Scientist: The target is a ferredoxin from Bacteroidota, possibly just one domain of it: MRKLEMRKKVILFCDGNKCSKDNKNNRKMFRGLIKQTEMKGEVEIIKTQCTDNCKCAPVVGFQPDNVWYGEVSEKKIPQLFEEHVAHAKLLNHDNSQ

The starting design is an 82-residue minibinder: PSLKERFIEFYREFVRKHRLPERIDEPGVVEIPSSKITKFFIALDERFPGITRYLNIEGVYPPGADEDDEDGRVANLVIRLN

Backbone model:
């Protein structure tokens, strides 16, 4: 039987000049969702140097799904969190957001 | 070769291609500078589709970094293949 690793989810935030201000707010929102769902020990937030994708700012990546998004706005954050971080842990999935 | 050995070989090829210093902490554990993180994961998934689901990923900061400083420091990644 193969051992399954229960690893942390990782949210990576570009911290380049074009991303840093918007992603500061985005990180705040993700931290709020992490607290609301009691996932602090299960999620790691990492700031990364921006690498040539700045015209799609702000850039946010998710691991282990290995998916990267540009132009991440406040209204998209709950959906991104549910899809890549919590999956089914948000008790009140609300499509109005 | 084992999957860890193949991963290390891929990492060495990647750092050589990008003129980066090799930083292997132990078998299956490597460090990637912040500036190459996106390129690394794209190339990694092309060579080993789906491998990211078996990785532990941690941020590491240069000496003197304040992790509470939201305006301050970017992280390199330490990546462990289990």

How does it sit?

Colleague: Every structure and binding outcome here is computed, not measured. On the binder's second helix, Ser34 hydrogen-bonds to the target's Gln49 backbone, while Ile37 and Phe41 rest on the target's Leu12 and Gln63. In the following loop, Thr52 meets the target's Pro64 and Asn66, and Arg53 makes a salt bridge to its Asp65 and a backbone hydrogen bond to its Arg7. From the binder's strands, Ile57 and Leu77 lie against the target's Gln63 and Ile46, respectively.

Scientist: Call the best design so far the parent. Is predicted binding better after the binder substitutions T38Q and L77H?

Colleague: No, it's worse. On the second helix, Thr38 only grazes the target, whereas the longer glutamine hydrogen-bonds to the target's Asn53 and leans on its Trp68. His77 still meets the target's Ile46, but the binder's Arg53 loses its backbone hydrogen bond. Polar histidine may suit that greasy neighbour less than leucine does, though the pair's effects can't be separated.

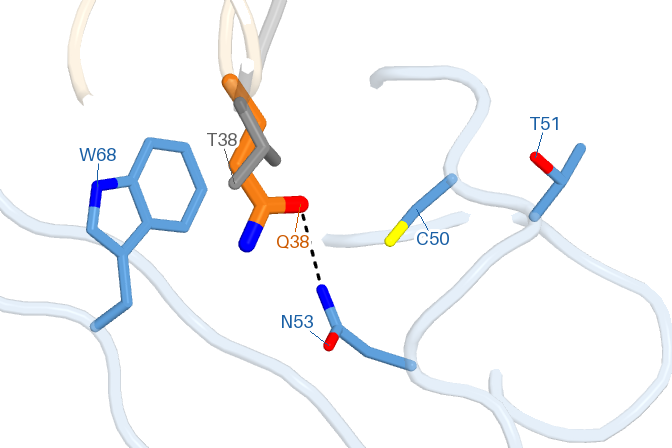
T38Q beside the target's Cys50, Thr51, Asn53 and Trp68, with the old side chain gray, the new one orange and target residues blue. The close-ups each come from a single predicted structure, whose polar contacts are dashed; the text counts only contacts that most of the models share.

Scientist: Would you expect the design with T52Q and D71H to bind less well than the parent?

Colleague: Yes, weaker binding is predicted. Both are loop positions. Gln52 stays against the target's Pro64 and Asn66 but lacks threonine's hydrogen bond to the Pro64 backbone, and the binder's Arg53 again loses its bond to Arg7. New hydrogen bonds from His71 and Tyr61 to the target's Lys47 and Ile45 apparently don't compensate.

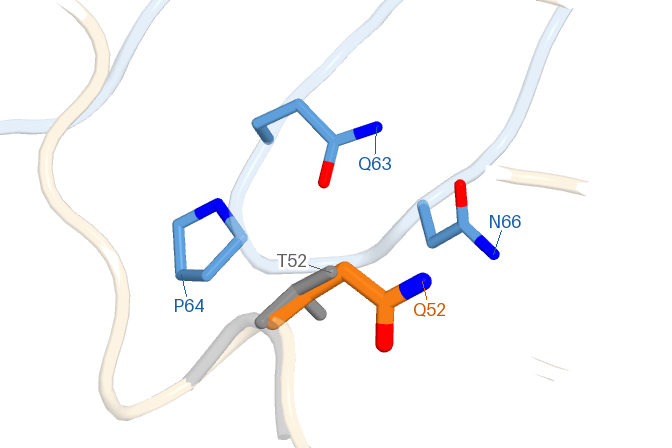
T52Q with the target's Gln63, Pro64 and Asn66.

Scientist: If the design with Y54L and A75L were built, would it beat the parent?

Colleague: Probably not; it's predicted to fall short. Tyr54 only brushes the target's Arg7, and neither new loop leucine finds a lasting contact. Yet the binder shifts, gaining contacts with the target's Leu4 and Asn66 while losing Ser34's hydrogen bond. These substitutions may act through the binder's own shape.

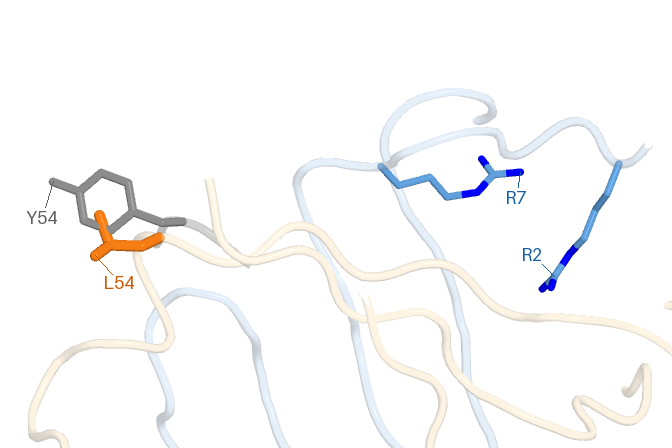
Y54L with the target's Arg2 and Arg7.

Scientist: Is complex formation favoured or disfavoured by G59M with D71Q?

Colleague: Strongly disfavoured in the prediction, which yields no reliable binding arrangement. Gly59, on the second strand, lies near the target's Glu44 and Ile46, and Asp71 near its Lys24 and Lys47. Methionine might crowd a spot where glycine needs little room, but there are no trustworthy contacts to confirm that.

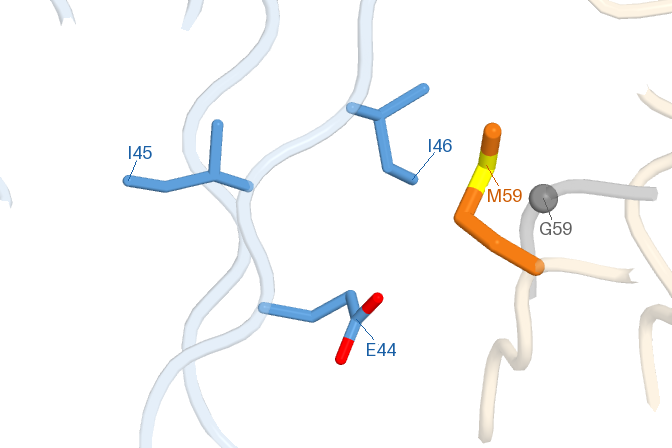
G59M with the target's Glu44, Ile45 and Ile46.

Scientist: Any binding benefit from S35A and R73N?

Colleague: No predicted benefit, no harm. Helix position 35 skims the target's Gln49 and Thr51 either way. In the loop, Arg73 scarcely reaches the target's Lys47, while Asn73 nestles against it and hydrogen-bonds to the target's Asp15. The extra contact brings no evident gain, so the starting design remains the parent.

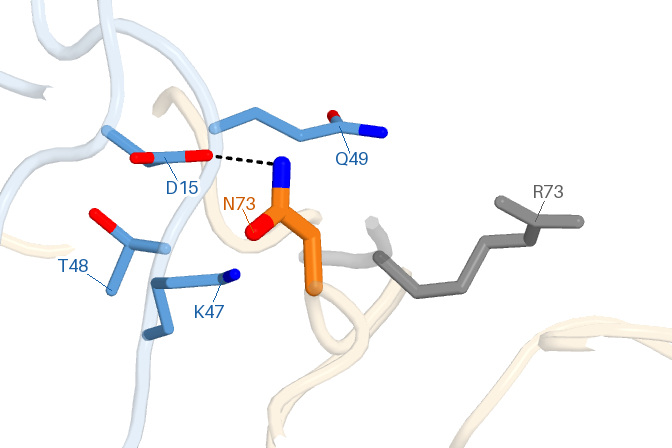
R73N with the target's Asp15, Lys47, Thr48 and Gln49.

Scientist: Is predicted binding better after T38Q with N82Q, or not?

Colleague: Better, yes, as modelled, and this becomes the parent. Gln38 again reaches the target's Asn53 and Trp68, and the binder's Asp71 settles against the target's Arg27. Terminal residue 82 stays marginal, near the target's Glu5 and Arg7. The contacts point to Gln38, without isolating it, and suggest L77H was the earlier liability.

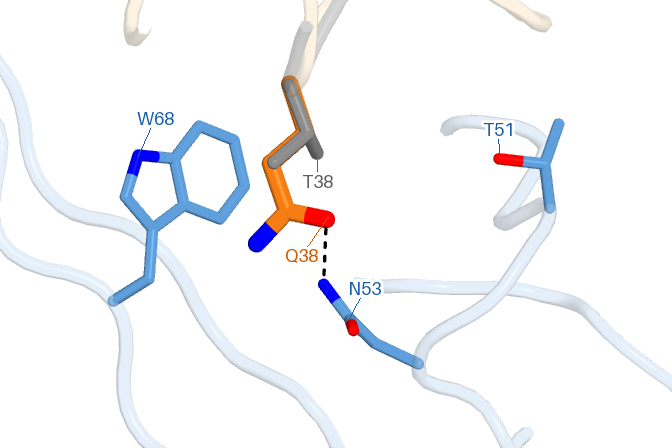
T38Q with the target's Thr51, Asn53 and Trp68.

Scientist: Is weaker binding predicted with L55Y and V74W?

Colleague: Yes, weaker binding is expected. On the second strand, Tyr55 reaches the target's Gln63 and Pro64, which leucine doesn't. Loop residue Trp74 keeps valine's contacts with the target's Asp15, Lys47 and Thr48 and adds Gln49. But the binder moves, and its Asp71 trades a salt bridge to the target's Arg27 for a backbone hydrogen bond. Accommodating the rings may cost more than they return.

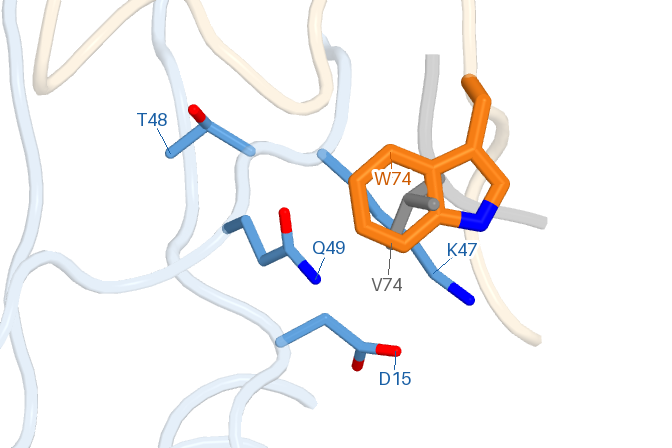
V74W with the target's Asp15, Lys47, Thr48 and Gln49.

Scientist: Would a design carrying N56M and E58D outdo the parent?

Colleague: Probably not; it's predicted to fall far short, with no dependable placement on the target. In the parent's second strand, Asn56 hydrogen-bonds to the target's Glu5, and Glu58 sits at the fringe of its Glu44. Methionine can't make that bond, and aspartate is shorter and generally less comfortable in strands, but the cause is unresolved.

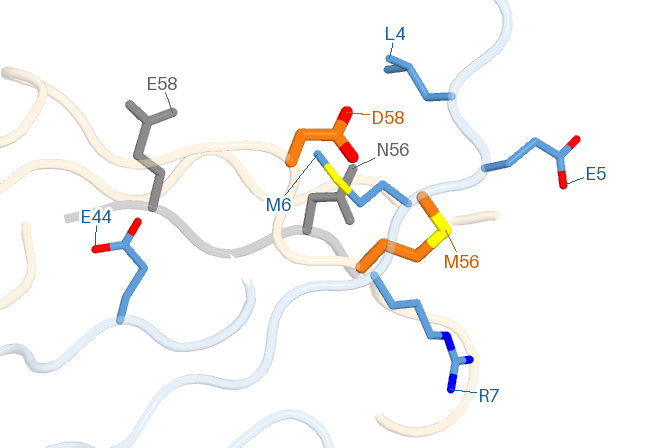
N56M and E58D with the target's Leu4, Glu5, Met6, Arg7 and Glu44.

Scientist: Do Q38M and I57L favour or disfavour the complex?

Colleague: Neither; predicted formation is about the same, and the parent stays. Met38 gives up the hydrogen bond to the target's Asn53 but still covers its Trp68, so reaching that ring may matter more than the bond. Strand residue Leu57 sits on the target's Val10 and Gln63, as isoleucine does.

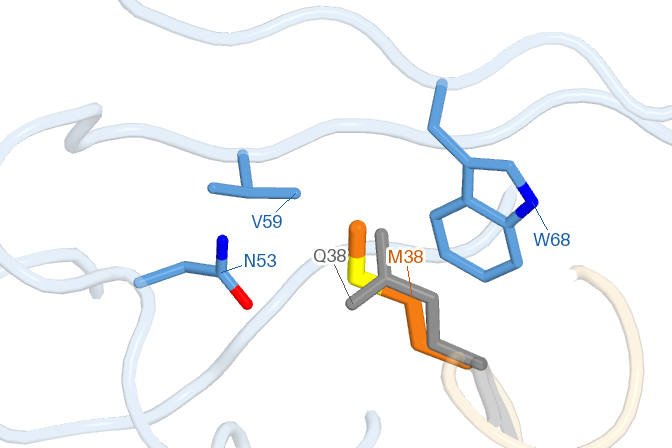
Q38M with the target's Asn53, Val59 and Trp68.

Scientist: Any benefit from F41K with L55M?

Colleague: None. The pair is a large predicted liability, leaving no credible docked structure. The parent's Phe41 lies against the target's Gln63 and Trp68, while Leu55 hardly meets its Arg7. Putting a flexible, charged chain in place of that aromatic ring is the likelier problem.

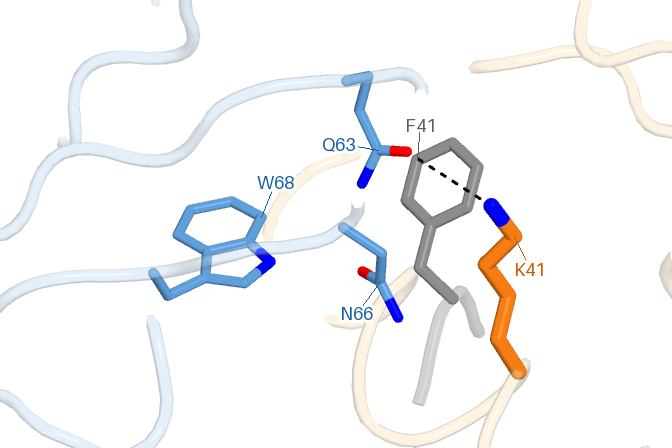
F41K with the target's Gln63, Asn66 and Trp68.

Scientist: Is modelled binding better after K39R and L77F?

Colleague: No, it's worse. On the helix, Arg39 turns lysine's glancing contact with the target's Asp52 into a salt bridge, and Phe77 spreads from the target's Ile46 onto Leu12 and Thr48. However, the binder's Ser35, Ile57 and Asp71 lose packing against the target's Gln49, Val10 and Arg27, respectively. The larger ring may disturb the fit elsewhere.

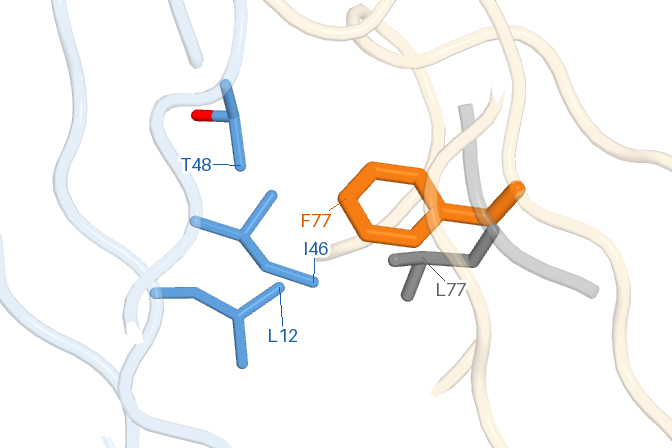
L77F with the target's Leu12, Ile46 and Thr48.

Scientist: Would you expect I37V with I57L to bind less well than the parent?

Colleague: No, comparable binding is predicted, so neither is kept. The shorter Val37 loosens the helix's contact with the target's Thr48, while neighbouring Gln38 picks up the target's Thr51, perhaps offsetting that. Leu57 again preserves isoleucine's contacts.

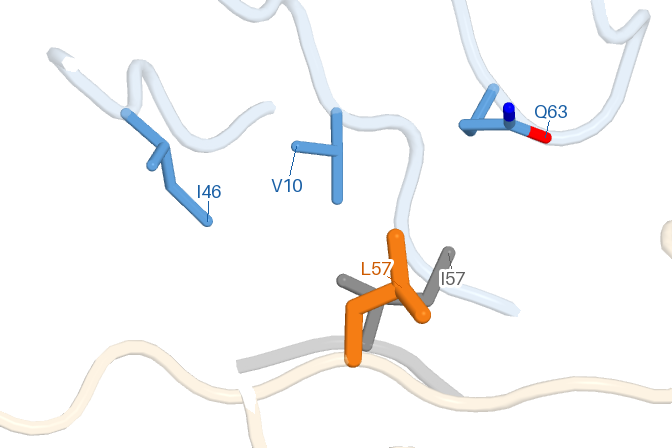
I57L with the target's Val10, Ile46 and Gln63.

Scientist: Assuming K39R were built together with G72V, would that beat the parent?

Colleague: Most likely, yes, by the prediction, and both carry forward. Arg39 forms no salt bridge here, and loop residue Val72 loses glycine's backbone hydrogen bond to the target's Lys47. Instead, the binder's Glu70 bonds to Lys47 and replaces Asp71 as the salt-bridge partner of the target's Arg27. A rearranged loop could explain the gain, even though it brings the binder's Glu67 near the target's like-charged Glu44.

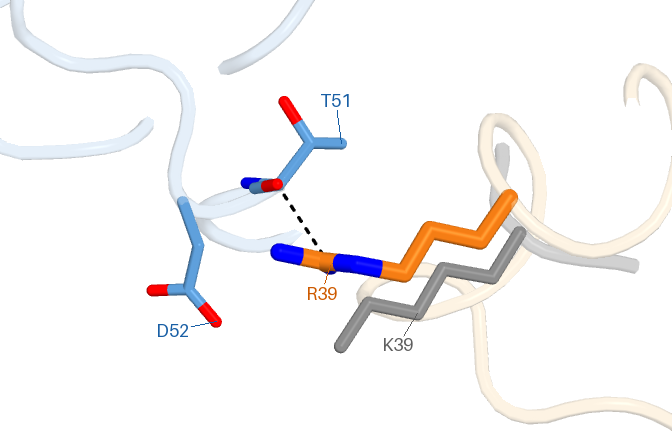
K39R with the target's Thr51 and Asp52.

Scientist: Is complex formation favoured or disfavoured by F41K with D45G?

Colleague: Heavily disfavoured, with no convincing bound arrangement predicted. The parent's Phe41 rests on the target's Gln63 and makes a backbone hydrogen bond to its Asn66, which Asp45 only grazes. Glycine could weaken the helix, but both designs containing F41K fare this way, casting suspicion on the lysine.

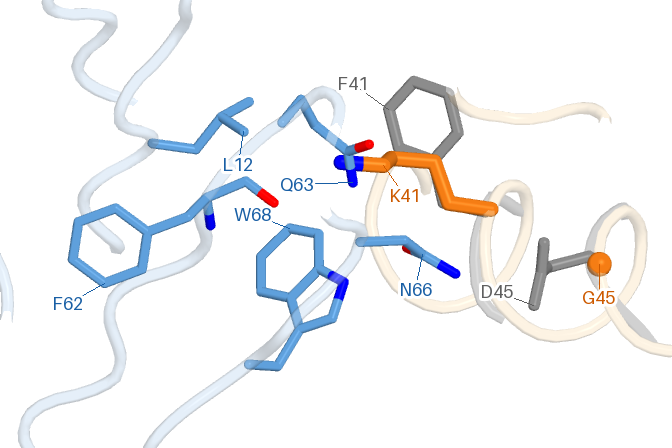
F41K and D45G, laid onto the parent's pose, with the target's Leu12, Phe62, Gln63, Asn66 and Trp68.

Scientist: Any binding benefit from S34E and R53K?

Colleague: None; the predicted loss is large. Glu34 retains serine's contact with the target's Thr48 and its bond to the Gln49 backbone, and Lys53 still pairs with the target's Asp65. The direct contacts therefore explain little. Along the helix, though, Ile37, Phe41 and Ile42 lose contacts with the target's Leu12, Asn66 and Trp68, respectively, so bulkier glutamate may be unseating it.

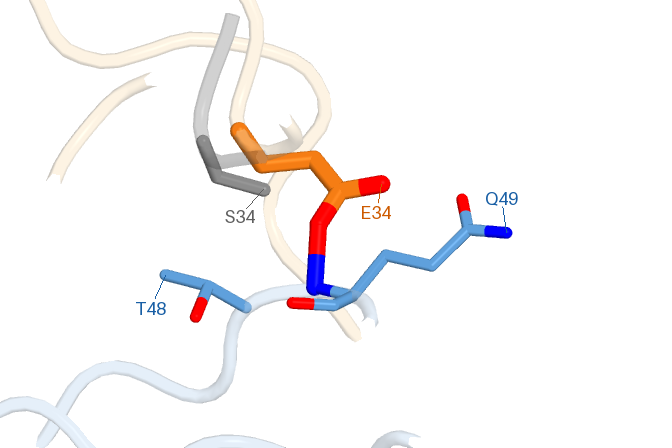
S34E with the target's Thr48 and Gln49.

Scientist: Is modelled binding better after I37Y and G59W, or not?

Colleague: Not better; it's predicted to be far worse. Tyr37 extends beyond the target's Leu12 to Trp68 and hydrogen-bonds to its Thr48, while Trp59 presses on the target's Glu44 and Ile46, which glycine only skirts. Meanwhile the binder's Glu70 loses its links to the target's Arg27 and Lys47. The added bulk may displace that loop.

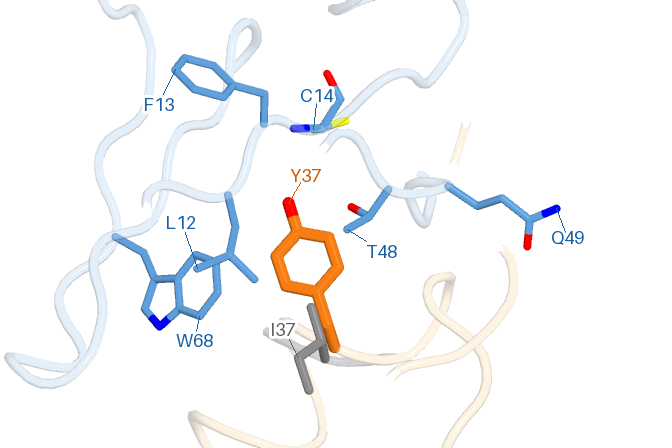
I37Y with the target's Leu12, Phe13, Cys14, Thr48, Gln49 and Trp68.

Scientist: Is the design with K17R and N56L expected to bind less well than the parent?

Colleague: No, better binding is predicted, and this becomes the parent. Position 17, on the first helix, has no stable target contact with either residue. Asn56 by now only brushes the target's Arg7, whereas Leu56 lies against its Met6 and Lys8. Methionine and lysine's hydrocarbon stem both suit leucine, making N56L the plausible contributor. Greasiness is no guarantee, given the poor prediction for N56M with E58D.

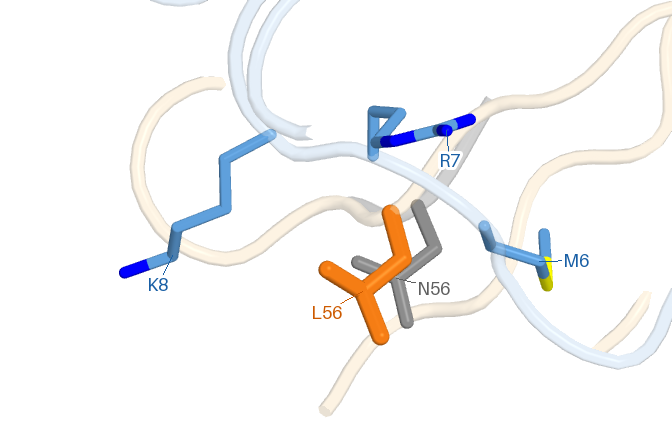
N56L with the target's Met6, Arg7 and Lys8.

Scientist: Would a design with L56E and Y61F beat the parent?

Colleague: Probably not; it's expected to fall short. Glu56 abandons the target's Met6 and Lys8 and forms no salt bridge with nearby Arg7. Loop residue Phe61 lacks the hydroxyl tyrosine can offer the target's Glu44, and that hydrogen bond disappears. Either loss could matter.

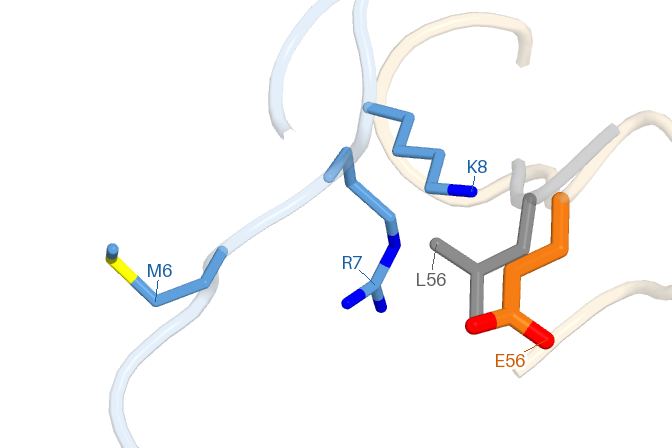
L56E with the target's Met6, Arg7 and Lys8.

Scientist: Which design is best overall?

Colleague: The one carrying K17R, T38Q, K39R, N56L, G72V and N82Q. It has a confidently modelled interface and far better predicted binding than the start: PSLKERFIEFYREFVRRHRLPERIDEPGVVEIPSSKIQRFFIALDERFPGITRYLLIEGVYPPGADEDDEDVRVANLVIRLQ

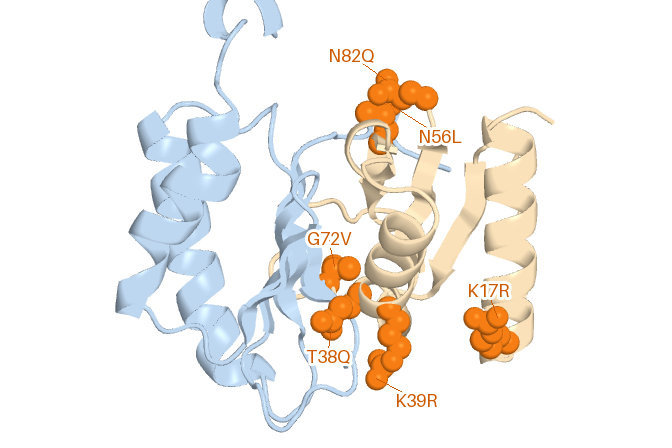
The final complex, with the target pale blue, the binder pale orange and side chains that differ from the start as orange spheres.

Scientist: What does this target want from a binder?

Colleague: With the caution that substitutions come in pairs, the predictions favour a snug second helix: small Ser34 at the target's Gln49, a modest aliphatic residue at 37 by its Leu12, glutamine or methionine at 38 over its Trp68, and aromatic Phe41 against its Gln63. In the next loop, they favour Thr52 bonding to the target's Pro64 backbone and Arg53 pairing with its Asp65.

On the strands, they favour Leu56 against the target's Met6 and Lys8, isoleucine or leucine at 57 on its Val10, glycine at 59 beside its Glu44, and Leu77 on its Ile46. From the intervening loop, Tyr61 hydrogen-bonds to the target's Glu44, and acidic Glu70 pairs with its Arg27 and Arg31.

The predictions argue against charge at binder positions 41 and 56, and against extra bulk at 34, 37, 59, 74 and 77. A larger side chain often adds local contacts while others are lost elsewhere, so judge it by the whole interface.